The binder covered a patch of a bacterial carbonic anhydrase where an exposed strand edge ran beside a hydrophobic surface bordered by charged loops. It was a 64-residue minibinder with one short strand and three helices. All structures and outcomes were computed rather than measured, with each effect on binding judged from a model's assessment of the predicted interface.

Target sequence: MPVLTRLAALGAPLAEESNGVPDLELSVVACMDARMDIYSILGIEVGDAHVIRNAGGVVTDDVIRSLAISQRELRTRVILLIHHTKCGMSALWEKEAEFLSEIEQDVGFRPEWALETFGDAETDVRQLVLRIRANPFVPHKTRVLGAIYDVDTKTLHWVR

Starting binder: QNFDLSSFTLPVSLIAEVAAAFKPLGADGRRAGIALIFDSAARVAGMDDEEWEREERERERERQ

Predicted structure:
Amino acid sequence: MPVLTRLAALGAPLAEESNGVPDLELSVVACMDARMDIYSILGIEVGDAHVIRNAGGVVTDDVIRSLAISQRELRTRVILLIHHTKCGMSALWEKEAEFLSEIEQDVGFRPEWALETFGDAETDVRQLVLRIRANPFVPHKTRVLGAIYDVDTKTLHWVR
Amino acid sequence: QNFDLSSFTLPVSLIAEVAAAFKPLGADGRRAGIALIFDSAARVAGMDDEEWEREERERERERQ
Repeated sequence: MPVLTRLAALGAPLAEESNGVPDLELSVVACMDARMDIYSILGIEVGDAHVIRNAGGVVTDDVIRSLAISQRELRTRVILLIHHTKCGMSALWEKEAEFLSEIEQDVGFRPEWALETFGDAETDVRQLVLRIRANPFVPHKTRVLGAIYDVDTKTLHWVR
Repeated sequence: QNFDLSSFTLPVSLIAEVAAAFKPLGADGRRAGIALIFDSAARVAGMDDEEWEREERERERERQ
């Protein structure tokens, strides 16, 4: 039996009482890039999933906070991490020091938050999946999926 | 319907075809079609269905 098919079946009574609980029991962490229409890419609709977006689709402390709430209070159990090709965070990786220097020149100090840039999207997805699985605050770890979305071919590439 | 969901590479258009094929069965049907895609992705990624199913049985018992 497909795992998400079972989740959809279990979610039917919850869908009748409609609230903020995702019917697929799914949380998606994805880049905020304007080319990424998450709903279209995944064939999902309003009410199906939590969708968390940031620069790069990376697992920051706030993403962990969101996933913990998503799973503990809103009953999600599946996590999908999506990076994409031609990501600005990969380009920023090559000039991170220059970027931070420009901020410091403008503002007078460096930010306290990490940029979370990455050189290789597939490697980063793999590392972030492991980061989620290692995190004690995220209780459901048996379905943490990683993918790369190719913005040119409009394909998803699952990461092992 | 003949959907090849076992590849590491999945066109978004195929995801749309699966969603459309199941949509006549209602919103639950459409979601079931999307769930087939993620179940296949989990298998391609080497994830253990037995562990997931064990967790599901545990949830079901706790609800009773």

At the start, the binder's strand and its flanking residues paired with target residues Lys154 to Trp158. The first two helices covered the hydrophobic surface and nearby acidic residues, while the third lay against target Arg77 and Arg143. Each trial was compared with the best design so far, called the reference.

## Trial 1: Ala45Leu

Binder Ala45, in the second helix, only grazed target Val159 and Arg160. Replacing it with leucine was predicted to boost binding, and the variant became the reference. Leu45 rested against target Leu145, Trp158 and Arg160, probably covering nonpolar surface beyond the reach of a methyl group.

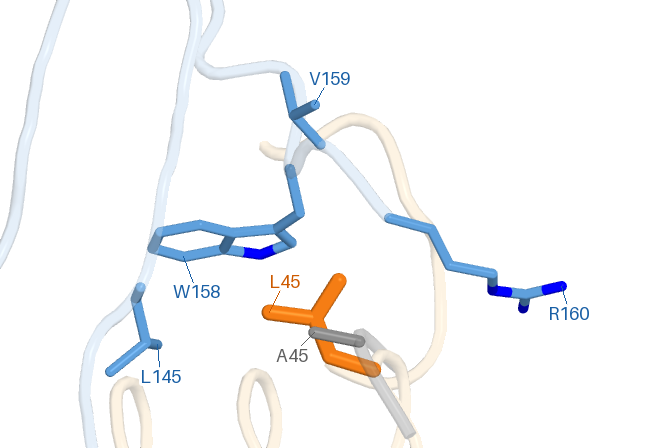
Ala45Leu is shown with the old side chain in gray, the new one in orange, and target Leu145, Trp158, Val159 and Arg160 in blue. The close-ups each come from a single predicted structure, whose polar contacts are dashed; the text goes by what most predictions agree on, which may be fewer bonds.

## Trial 2: Phe8Glu

In the loop before the binder's strand, Phe8 lay against target Trp158 and Arg160 and shared a backbone hydrogen bond with Trp158. The glutamate variant ranked about level with the reference and was not kept. Glu8 preserved that bond, added a backbone hydrogen bond to target His157 and formed a salt bridge with Arg160, which may have offset the lost aromatic packing.

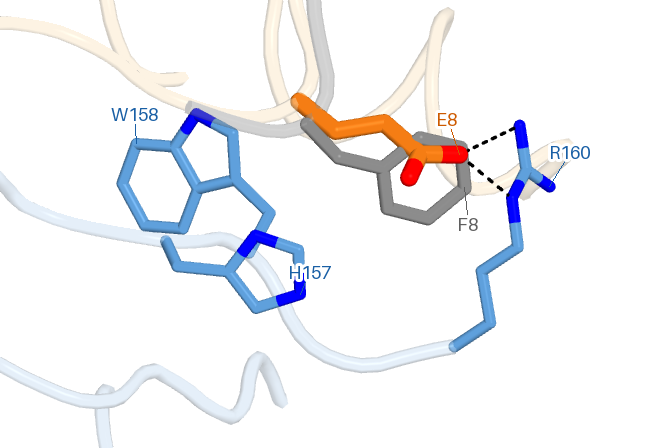
Phe8Glu is shown with target His157, Trp158 and Arg160.

## Trial 3: Leu10Pro+Glu56Asp

Binder Leu10, in the strand, paired through its backbone with target Leu156, while Glu56 in the third helix formed a salt bridge with target Arg77. The double mutant ranked far lower and was discarded. Asp56 paired with target Arg6 and Arg77, but the backbone bonds at binder positions 8 and 10 disappeared. Proline lacks an amide hydrogen, so disrupted strand pairing was the likely cause, although the mutations were not separated.

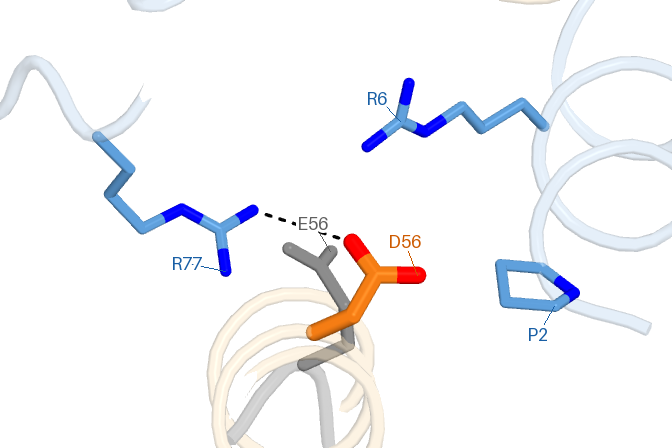
Glu56Asp is shown with target Pro2, Arg6 and Arg77, with the old binder superimposed on the new pose.

## Trial 4: Phe8Glu+Ala19Met

The replacement of binder Phe8, beside target Trp158 and Arg160, was repeated with a mutation of Ala19, a first-helix residue that scarcely reached target Gly43. The pair outperformed the reference in silico, and both were carried forward. In a shifted pose, Glu8 paired with target Arg160, Met19 settled on Gly43, and binder Ile15 gained contact with target Leu156. Since Phe8Glu alone had been neutral, the gain probably depended on methionine, by itself or together with Glu8.

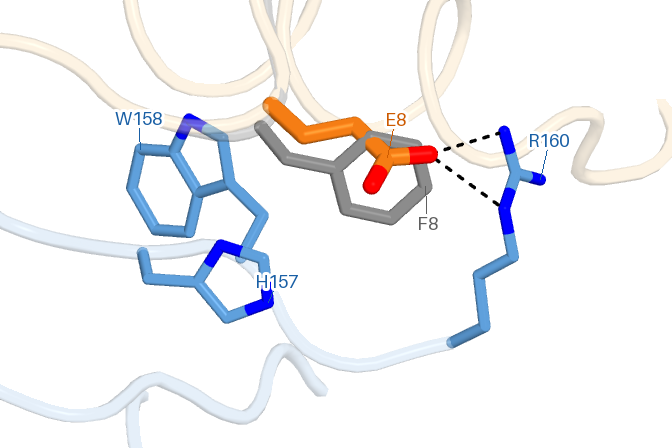
Phe8Glu is shown in the double mutant with target His157, Trp158 and Arg160.

## Trial 5: Ala27Tyr

Ala27, in the binder's second helix, sat against target Asp23. Tyrosine here was predicted to diminish binding sharply, so alanine stayed. Tyr27 added a hydrogen bond to the Asp23 backbone, but binder Glu8, Ile15 and Arg30 lost contacts with target His157, Leu156 and Asp48, respectively. Accommodating the large ring may have unsettled the wider interface.

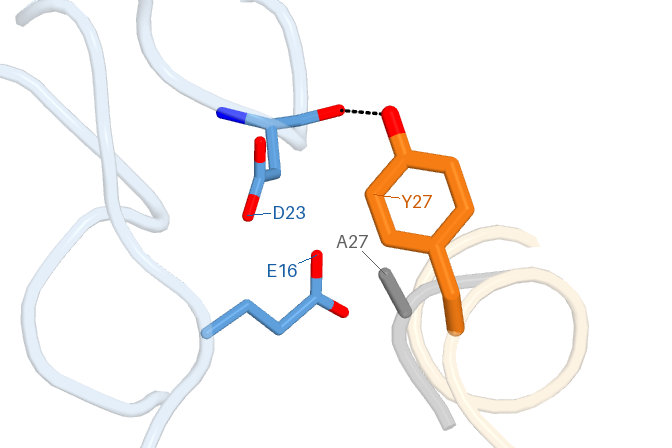
Ala27Tyr is shown with target Glu16 and Asp23.

## Trial 6: Thr9Leu+Trp52Asp

Binder Thr9, in the strand, touched target Thr155 and hydrogen-bonded to His157, while Trp52 in the third helix lay on target Arg143 and Leu145. The variant underperformed in silico and was dropped. The pose shifted, with Leu9 against His157 and Asp52 in a salt bridge with Arg143. Losing either the indole's packing or the threonine's hydrogen bond could have been responsible.

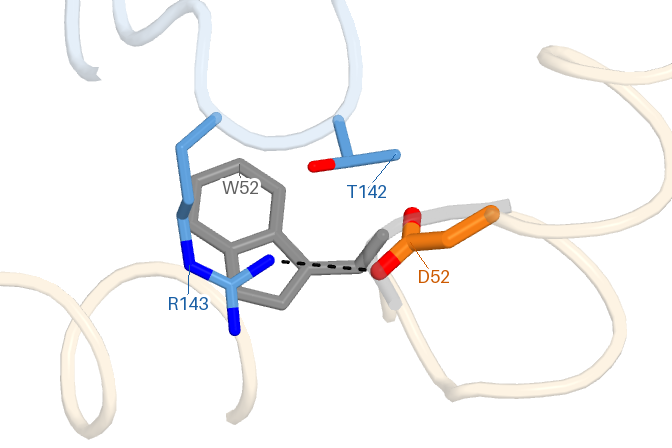
Trp52Asp is shown with target Thr142 and Arg143, with the old binder overlaid on the new pose.

## Trial 7: Ile34Met

From the binder's second helix, Ile34 contacted target Leu24. Methionine left predicted binding essentially unchanged, and the reference stood. Met34 reached target Leu42 as well as Leu24, suggesting that either hydrophobic side chain suited the site and that the extra reach added little.

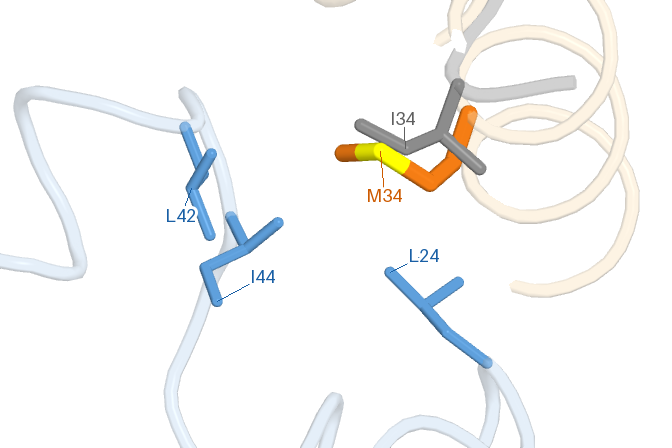
Ile34Met is shown with target Leu24, Leu42 and Ile44.

## Trial 8: Glu53Asn

Glu53, in the binder's third helix, made only marginal contact with target Arg143. The asparagine variant ranked higher and became the reference. Asn53 hydrogen-bonded to Arg143, and binder Glu55 moved its packing from that arginine to target Thr142. The shorter, neutral amide was perhaps better placed than glutamate, which had formed no salt bridge despite its complementary charge.

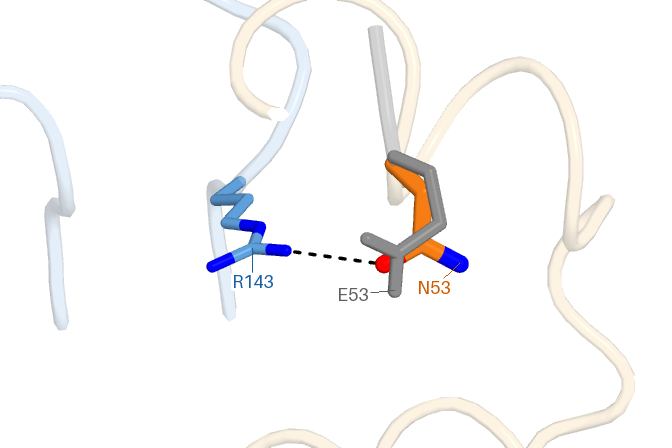
Glu53Asn is shown with target Arg143.

## Trial 9: Glu55Lys

Binder Glu55, also in the third helix, formed a salt bridge with target Arg77, hydrogen-bonded to His140 and touched Thr142. Reversing its charge was predicted to diminish binding, and glutamate was retained. Lys55 merely brushed target Thr142 and Arg143, probably because a positive side chain was poorly suited to these arginine-bearing loops.

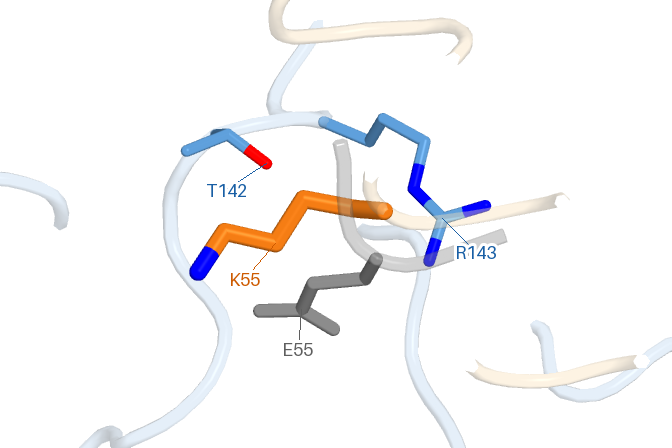
Glu55Lys is shown with target Thr142 and Arg143, with the old binder superimposed on the new pose.

## Trial 10: Thr9Asp+Leu10Ile

In the binder's strand, Thr9 contacted target Thr155 and His157, while Leu10 paired with target Leu156 and leaned on Trp158. The double mutant performed on a par with the reference in silico and was not adopted. Asp9 still hydrogen-bonded to His157, and Ile10 kept the backbone bond to Leu156. Intact strand pairing plausibly explained the tolerance.

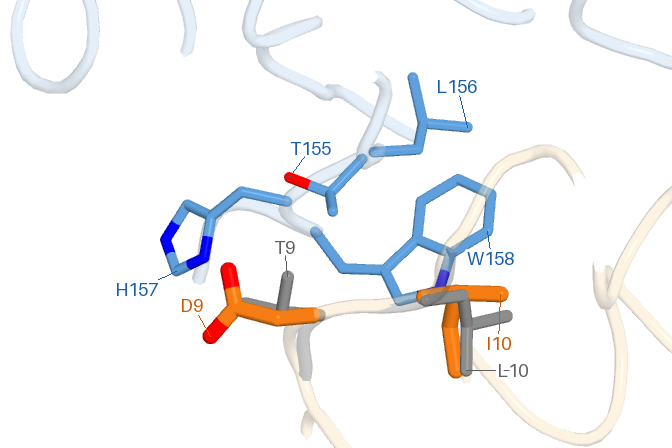
Thr9Asp+Leu10Ile is shown with target Thr155, Leu156, His157 and Trp158.

## Trial 11: Met19Tyr

Met19, in the binder's first helix, rested on target Gly43. With tyrosine the design ranked lower, so methionine remained. Tyr19 touched more of the target, spanning Leu42, Gly43 and Ile44, and the contacts therefore did not explain the decline.

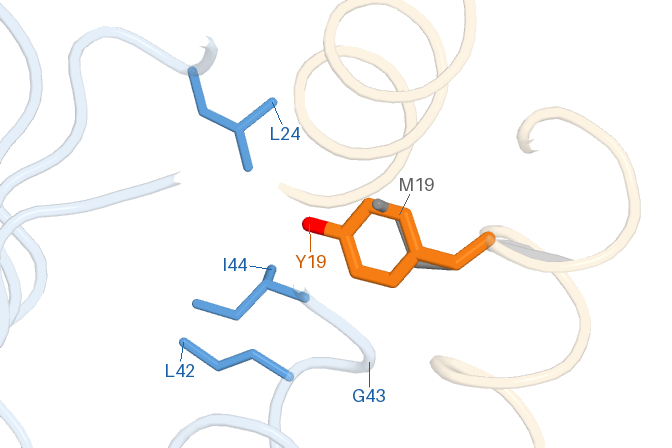
Met19Tyr is shown with target Leu24, Leu42, Gly43 and Ile44.

## Trial 12: Pro11Arg+Trp52Ser

Binder Pro11, in the strand, skimmed target Lys154 and Thr155, whereas Trp52 covered target Arg143 and Leu145. This combination underperformed in silico and was set aside. Arg11 remained as peripheral as proline. Ser52 hydrogen-bonded to Arg143, but binder Asn53 and Glu55 lost their hydrogen bonds to the target. Removal of the indole seemed the likelier cause, though this trial did not isolate it.

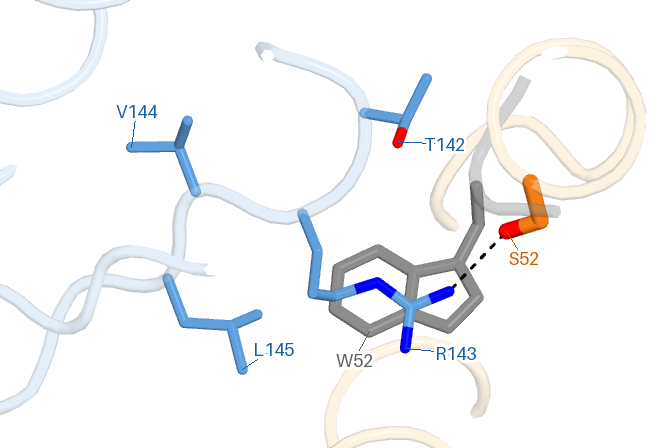
Trp52Ser is shown with target Thr142, Arg143, Val144 and Leu145.

## Trial 13: Glu8Ser+Asn53Glu

Binder Glu8 formed a salt bridge with target Arg160, and binder Asn53 a hydrogen bond with target Arg143. Mutating both was predicted to diminish binding, and neither change was kept. Both interactions vanished, although Ser8 maintained backbone pairing with target Trp158. Undoing the gain of trial 8 may have been enough to cause the drop, leaving the role of serine uncertain.

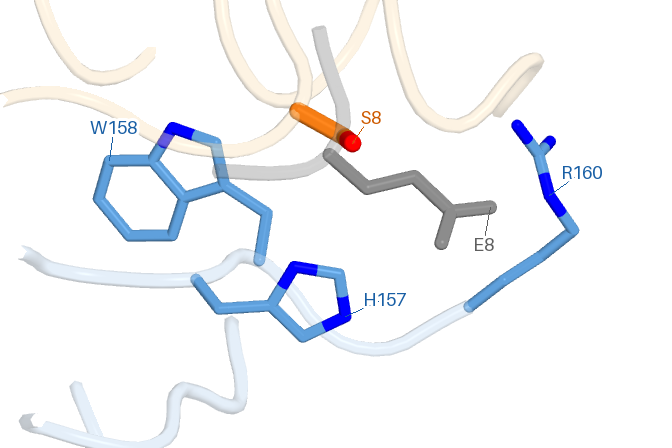
Glu8Ser is shown with target His157, Trp158 and Arg160.

## Trial 14: Trp52Gln+Arg59Gln

Along the binder's third helix, Trp52 lay on target Arg143 and Leu145, and Arg59 paired with target Glu25 close to Arg77. The variant ranked below the reference and was discarded. Neither glutamine held a persistent contact with the target, and binder Glu55 lost its links to target Arg77 and His140, suggesting that this helix had loosened.

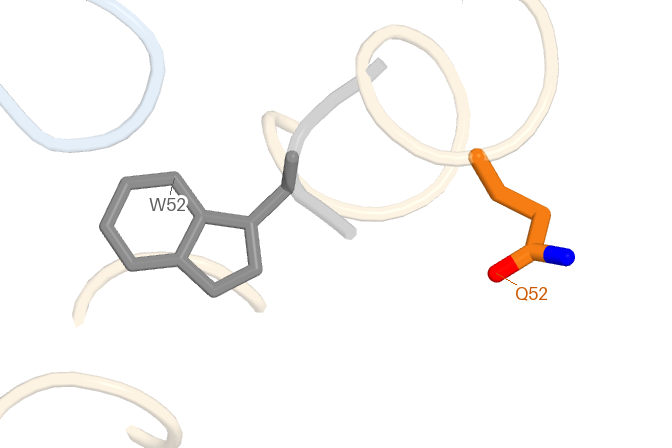
Trp52Gln is shown with the old binder overlaid on the new pose and no target residue near enough to draw.

## Trial 15: Trp52Asp

Here binder Trp52, which lay over target Arg143 and Leu145, was mutated alone. Aspartate underperformed in silico, so tryptophan stayed. Asp52 found no lasting partner, and binder Ala41, Asn53 and Glu55 lost interactions with target Leu145, Arg143 and Arg77, respectively. The large ring probably helped seat its neighbors, consistent with the decline of every variant carrying aspartate, serine or glutamine here.

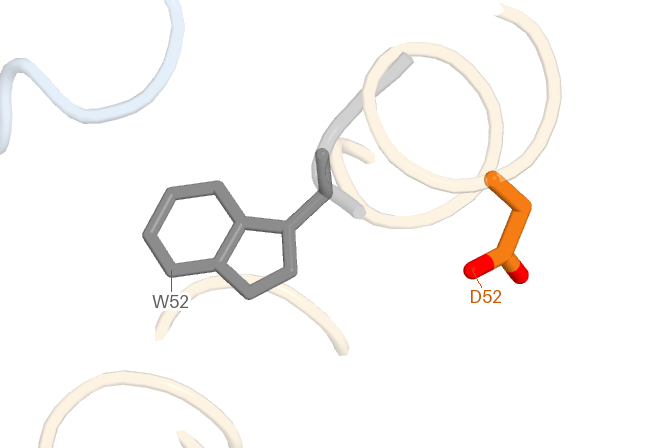
Trp52Asp is shown with the old binder superimposed on the new pose and no target residue within drawing range.

## Trial 16: Arg59Glu

Arg59, in the binder's third helix, formed a salt bridge with target Glu25 but lay beside the like-charged target Arg77. Charge reversal made no appreciable difference to the ranking, and the reference was retained. Glu59 paired with Arg77 instead, and binder Glu56 gained a salt bridge with target Arg143. This mixed patch apparently offered a partner for either charge.

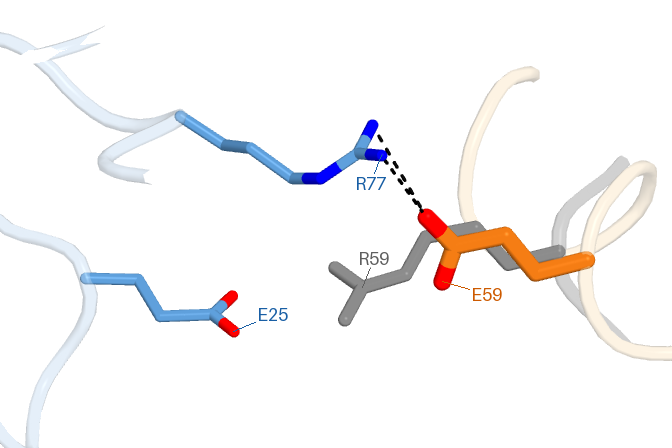
Arg59Glu is shown with target Glu25 and Arg77.

## Trial 17: Leu10Val

Leu10, in the binder's strand, shared a backbone hydrogen bond with target Leu156 and touched Trp158. The valine variant ranked about the same as the reference and did not replace it. Val10 kept both interactions, as might be expected of a hydrophobic residue well suited to strands.

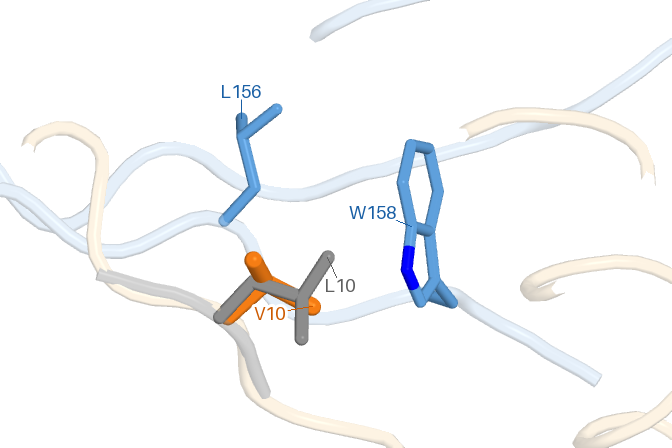
Leu10Val is shown with target Leu156 and Trp158.

## Final design and target preferences

The best design was that of trial 8, carrying Phe8Glu+Ala19Met+Ala45Leu+Glu53Asn. It ranked far higher than the start, and its interface was predicted with confidence.

Final binder: QNFDLSSETLPVSLIAEVMAAFKPLGADGRRAGIALIFDSAARVLGMDDEEWNREERERERERQ

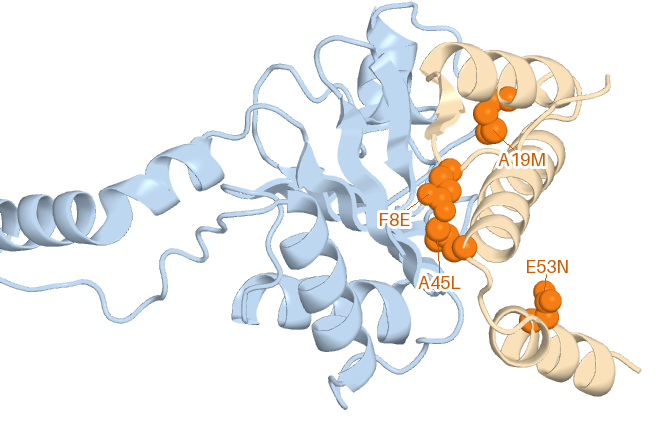
The final complex is shown with the target in pale blue, the binder in pale orange and the side chains that differ from the start as orange spheres.

The predictions favored a binder whose positions 8 to 12 paired through the backbone with target Lys154 to Trp158. Binder position 10 accepted leucine, valine or, alongside Asp9, isoleucine, and position 8 accepted phenylalanine or glutamate. Over the hydrophobic surface, the preferred binder residues were leucine at 45, methionine at 19 and isoleucine or methionine at 34. Binder Phe38 sat amid this surface and Arg30 engaged target Asp23, Glu45 and Asp48, although neither was varied.

Facing target Arg77 and Arg143, the predictions favored tryptophan at binder position 52, a short hydrogen-bonding amide at 53 and an acid at 55, with either charge at 59. They argued against tyrosine at 19 or 27, smaller polar residues at 52, lysine at 55 and, on the evidence of a double mutant, proline at 10.